# Mutating a nanobody against an HPt domain

A phenylalanine stood out in the helical site studied here, with hydrophobic side chains on one side and a run of glutamates on the other. It belonged to the target, an HPt domain-containing protein from Pseudomonadota, and the binder was a nanobody. All structures and effects on binding described here were predicted by computer, and none was measured.

Target sequence: MYCVEELEQQPLIDSDQWGRLQSELGLEMLREFSLEFFEETREIWMVPNFNPFSFEEKAFKSMAHRSAGAAGTIGFKKLRYAFLCLEHTTVSDHTARALELMNTTFNETQQWVETTTQS

Starting nanobody: EVQLVESGGGVVQPGGSLRLSCAASGFTFSDYNMYWYRQAAGIERELIASISDKGRTNYVDSVKGRFTISRDNSENTMYLQMNSLRAEDTGLYYCAASSDVAGAFNRGYINYWGQGTLVTVSS

Residues are numbered sequentially along each chain, without an antibody numbering scheme. The phenylalanine was target F33, surrounded by binder L47, S50, N58, A104 and F105. Each step mutated the parent sequence, meaning the best nanobody up to that point.

## Step 1: R56K and F105Y

With R56K and F105Y, the nanobody was predicted to bind far more weakly, and both were discarded. In CDR3, binder F105 had nestled among target L21, L25, L30, F33, T73 and I74, while R56 in CDR2 had only grazed target E36 and E39. The variant could not be placed reliably. Burying a tyrosine hydroxyl in a largely nonpolar pocket may have been costly, although the two mutations were not separated.

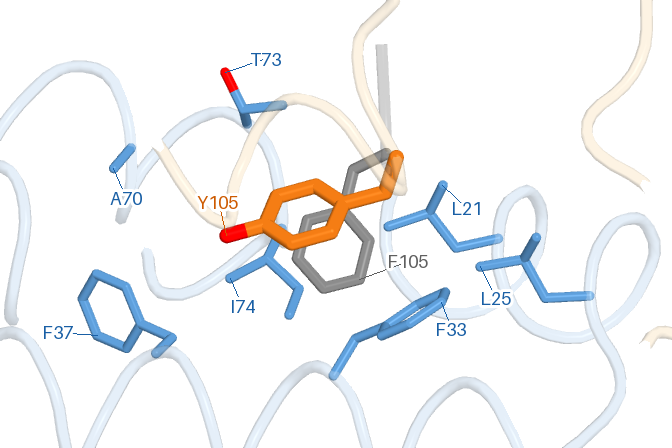
Binder F105Y, with the old side chain in gray, the new one in orange, and target residues including L21, L25, F33 and I74 in blue. Here and below, any dashes link polar atoms that lie close in one sampled model; a bond that most other predictions lack is treated as absent in the text.

## Step 2: V101N, F105N and N106L

The CDR3 mutations V101N, F105N and N106L sharply decreased predicted affinity, so the parent sequence stayed. Besides the pocket contacts of binder F105, V101 had rested against target E36, F37 and E40, and binder N106 against target T73. No dependable complex emerged. Two polar amides were probably poor substitutes for the hydrocarbon that had covered this surface.

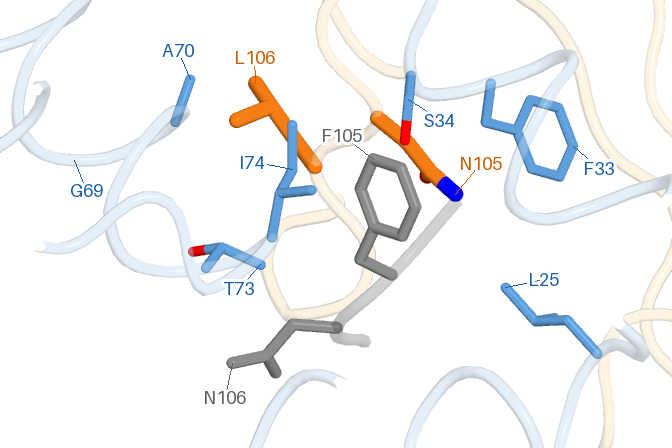
Binder F105N and N106L, laid onto the parent's pose, near target L25, F33, T73 and I74.

## Step 3: S52R, Y59M and A104Y

S52R, Y59M and A104Y made binding much less likely, by the model, and were dropped. In CDR2, binder S52 had brushed target E36, and binder Y59 target M29. Binder A104, in CDR3, had lain against target F33. Arginine might seem suited to nearby glutamates, but the variant's position was uncertain. Two small residues had become large ones, which suggested crowding.

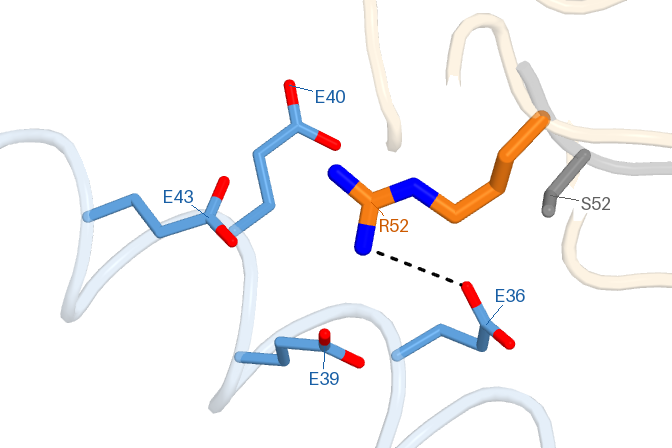
Binder S52R beside target E36, E39, E40 and E43.

## Step 4: N106S and Y109E

With N106S and Y109E in CDR3, the nanobody was predicted to bind more tightly, and it became the parent sequence. Binder N106 had leaned on target T73, and binder Y109 on target G69. Both replacements only skimmed T73, and binder F105 lost its contact with that threonine. These thinner contacts did not explain the gain.

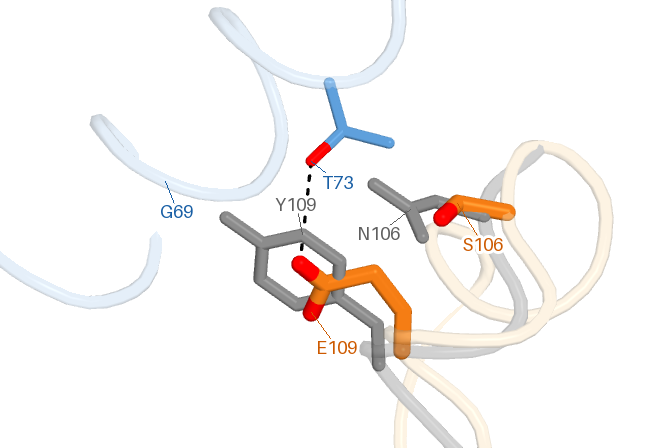
Binder Y109E and N106S beside target G69 and T73.

## Step 5: D31S, N33K and D100T

Together, D31S, N33K and D100T were predicted to be helpful and were carried forward. In CDR1, binder N33 had hardly reached target E40, whereas K33 formed salt bridges with target E36 and E40. Binder position 31 made no lasting contact either way, and position 100 in CDR3 stayed at the fringe of E40.

Nearby, binder V101 shifted from target E40 to E36, binder R56 stopped resting on E36, and binder D53 came close to that like-charged glutamate. Removing two carboxylates and adding a lysine plausibly suited the acidic surface, but no single mutation could be credited.

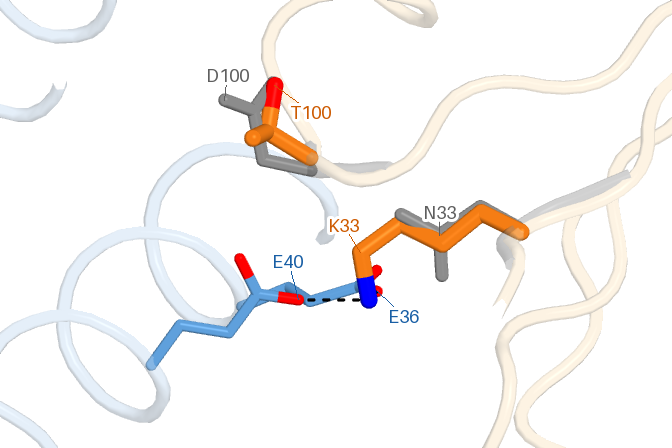
Binder N33K and D100T with target E36 and E40.

## Step 6: D53E and F105P

D53E and F105P were predicted to be very harmful, and neither was kept. Binder D53 in CDR2 had sat near target E36 and E40, and glutamate preserved its negative charge. Binder F105 had filled the hydrophobic pocket. The model found no convincing arrangement, perhaps because proline both removed the aromatic ring and constrained the CDR3 backbone.

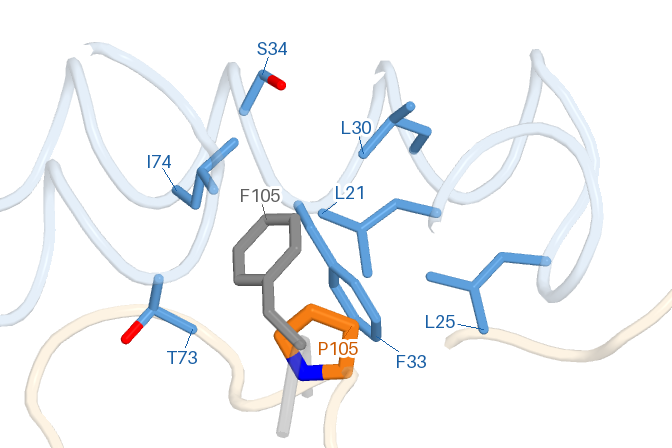
Binder F105P among target residues including L21, L25, L30, F33 and I74.

## Step 7: R56L, Y59T and F105Y

After R56L, Y59T and F105Y, predicted affinity decreased steeply, leaving the parent sequence unchanged. Binder R56 had by now formed a salt bridge with target E39, while binder Y59 only glanced off target M29. The new contacts could not be trusted. Leucine could not supply that salt bridge, and tyrosine again added a hydroxyl to the pocket residue, so either might have contributed.

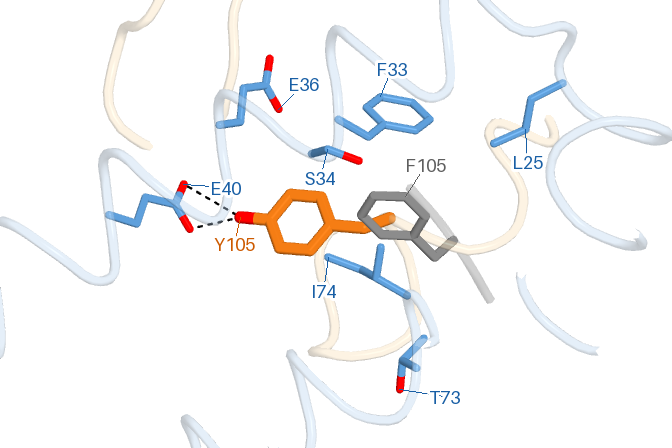
Binder F105Y with target residues including L25, F33, T73 and I74.

## Step 8: T57I, S106N and E109Y

T57I, S106N and E109Y increased predicted affinity, and all three entered the parent sequence. Binder N106 hydrogen-bonded to target T73, which serine had scarcely reached. Binder E109 had been hydrogen-bonded to T73, whereas Y109 lay against target G69 and T73 and bonded to the G69 backbone. Glycine, lacking a side chain, can leave room for a ring to approach a helix.

Binder position 57 in CDR2 had no stable contact before or after. Elsewhere, binder T100 and the V101 backbone gained hydrogen bonds to target E40, binder D53 was no longer close to E40, and binder R56 settled against target E36.

This step reversed both mutations of step 4, yet both steps were favored. The intervening mutations may have changed what suited CDR3, or I57 may have acted indirectly.

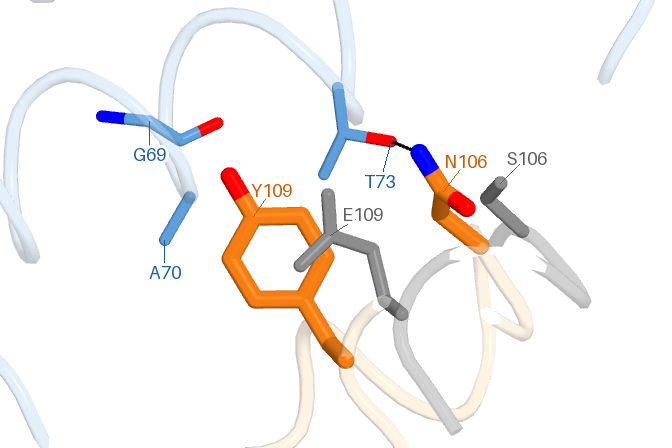
Binder E109Y and S106N beside target G69, A70 and T73.

## Step 9: R56N, Y59V and N106E

The variant with R56N, Y59V and N106E was far less likely to bind, by the model, and was set aside. Binder R56 had touched target E36 and paired with E39, binder N106 had bonded to target T73, and binder Y59 had made little contact. No reliable geometry remained. Losing a positive charge and adding a negative one probably worked against the acidic site.

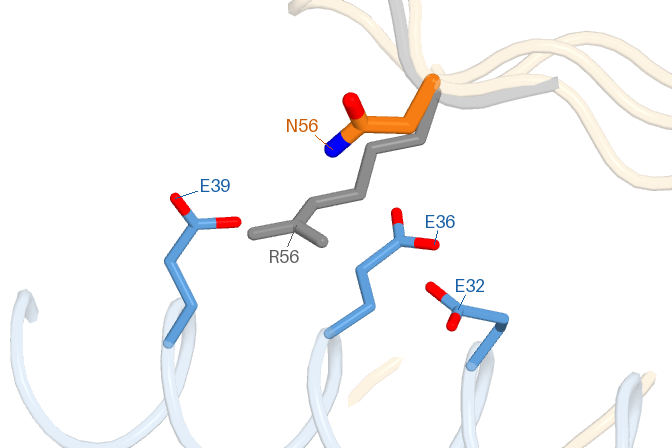
Binder R56N, laid onto the parent's pose, near target E32, E36 and E39.

## Step 10: K33N, S99T and T100G

With K33N, S99T and T100G, the nanobody was predicted to bind more weakly, so the parent sequence stood. Binder position 33 lost its salt bridges to target E36 and E40. In CDR3, G100 lacked threonine's hydrogen bond to E40, and T99 lost serine's faint contact with it. The result was consistent with those glutamates needing partners, though the losses could not be weighed separately.

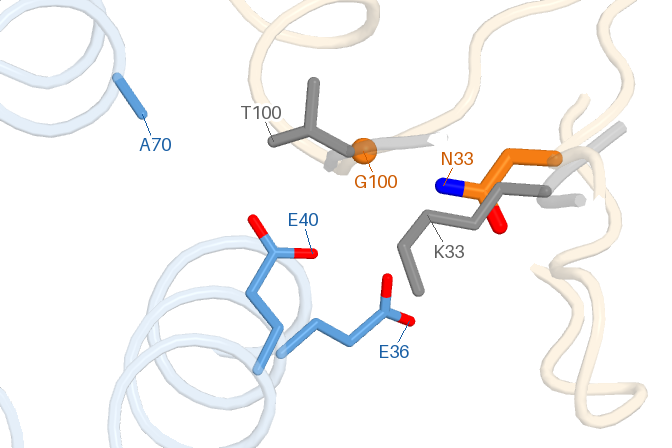
Binder K33N and T100G with target E36, E40 and A70.

## Step 11: N58V and T100F

N58V and T100F were predicted to be harmful and were not retained. In CDR2, binder V58 kept asparagine's contacts with target M29 and F33 and added E32. Binder F100 reached target R66 and A70, but the hydrogen bonds from binder positions 100 and 101 to target E40 disappeared. Binder V60 also left target M29, binder V101 left target F33, and binder D53 approached E40. The new packing apparently did not repay these costs.

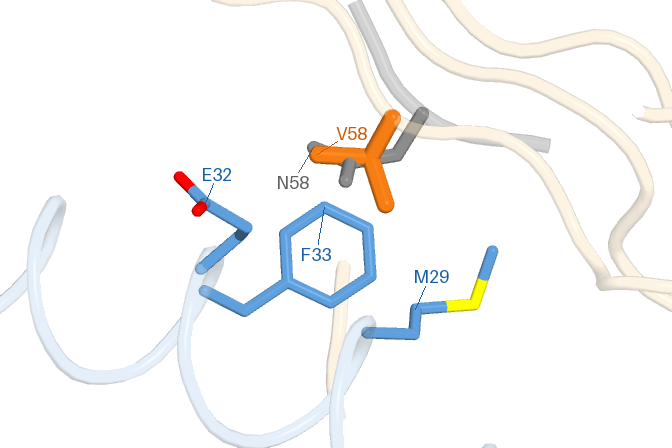
Binder N58V beside target M29, E32 and F33.

## Step 12: T100L, A104I and Y109Q

T100L, A104I and Y109Q brought a large decrease in predicted affinity and were rejected. The parent's CDR3 had used these positions to bond to target E40, touch target F33 and cover target G69 and T73, respectively. The variant had no well-defined placement. Leucine lacked the hydroxyl, isoleucine may have crowded F33, and glutamine offered no flat ring.

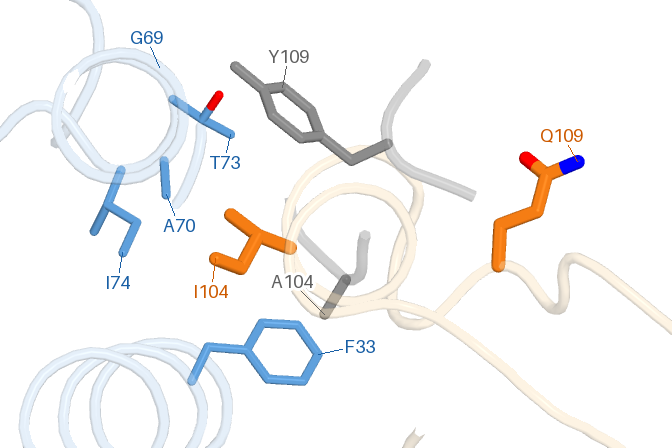
Binder A104I and Y109Q with target F33, G69, A70, T73 and I74.

## Step 13: R56Y and V101M

Carrying R56Y and V101M, the nanobody was predicted to bind much more weakly, and the parent sequence was kept. Binder V101 had fitted among target F33, E36, F37 and E40, and binder R56 had paired with target E39. With no credible complex to inspect, the plausible causes were a methionine too long for that space and a tyrosine unable to replace arginine's charge.

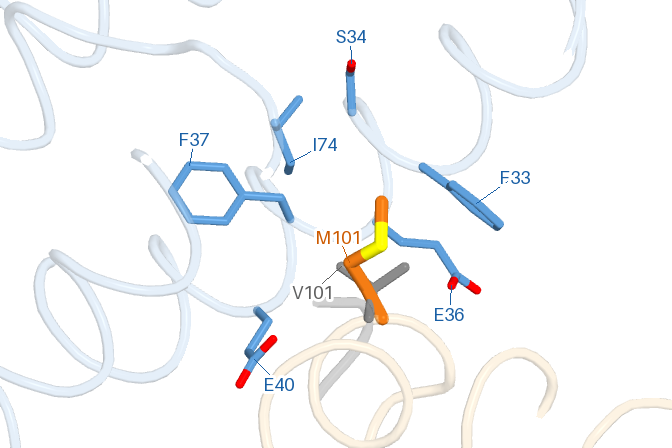
Binder V101M among target residues including F33, E36, F37 and E40.

## Step 14: D53N, K54N and N106S

D53N, K54N and N106S left the nanobody less likely to bind, by the model, and were discarded. Binder N53 removed a like charge near target E36. However, its CDR2 neighbor N54 lost lysine's contact with target E39 and salt bridge to E43, and binder S106 touched target T73 without the hydrogen bond. Any relief of repulsion seemed to be outweighed.

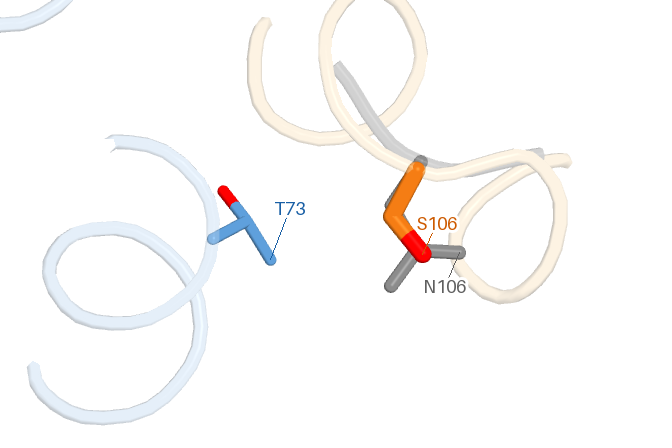
Binder N106S beside target T73.

## Step 15: K33R, K54E and N58K

The combination of K33R, K54E and N58K was predicted to be strongly harmful and was not adopted. Binder R33 kept the salt bridge to target E36 but lost the one to E40. Binder E54 gave up target E43 and placed a negative charge near E39. Binder K58 gained a salt bridge to target E28 while retaining its packing. The charge reversal at position 54 was a likely contributor, but it was not tested alone.

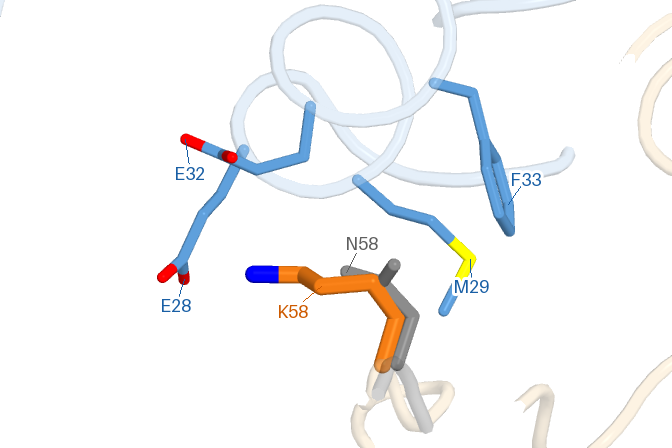
Binder N58K with target E28, M29, E32 and F33.

## The resulting design

The best design came from step 8 and was predicted to bind far more tightly than the starting nanobody. Its net mutations were D31S, N33K, T57I and D100T.

Final nanobody: EVQLVESGGGVVQPGGSLRLSCAASGFTFSSYKMYWYRQAAGIERELIASISDKGRINYVDSVKGRFTISRDNSENTMYLQMNSLRAEDTGLYYCAASSTVAGAFNRGYINYWGQGTLVTVSS

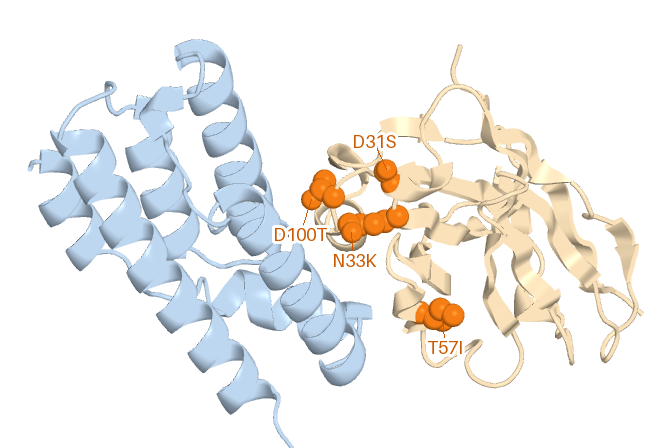
The whole final complex, with the target in pale blue, the binder in pale orange, and side chains that differ from the start as orange spheres.

## What this target wanted from a binder

Because mutations always came in groups, preferences at single positions remained inferences. The predictions favored a hydrophobic center, with binder F105 in the pocket of target L21, L25, L30, F33 and I74, and compact binder V101 and A104 against F33. Binder L47, S50 and N58 completed the packing around that ring.

Along the glutamates, they favored positive side chains: binder K33 for target E36 and E40, binder K54 for target E43, binder R56 for target E39, and the unmutated framework K64 for target E28. Binder T100 added a hydrogen bond to E40. Binder N106 and Y109 suited target T73 and G69, although serine and glutamate had been preferred in an earlier background.

The predictions disfavored variants that replaced binder F105, even with tyrosine, enlarged binder positions 101 or 104, or removed positive charges and hydrogen-bond donors facing the target's acidic surface.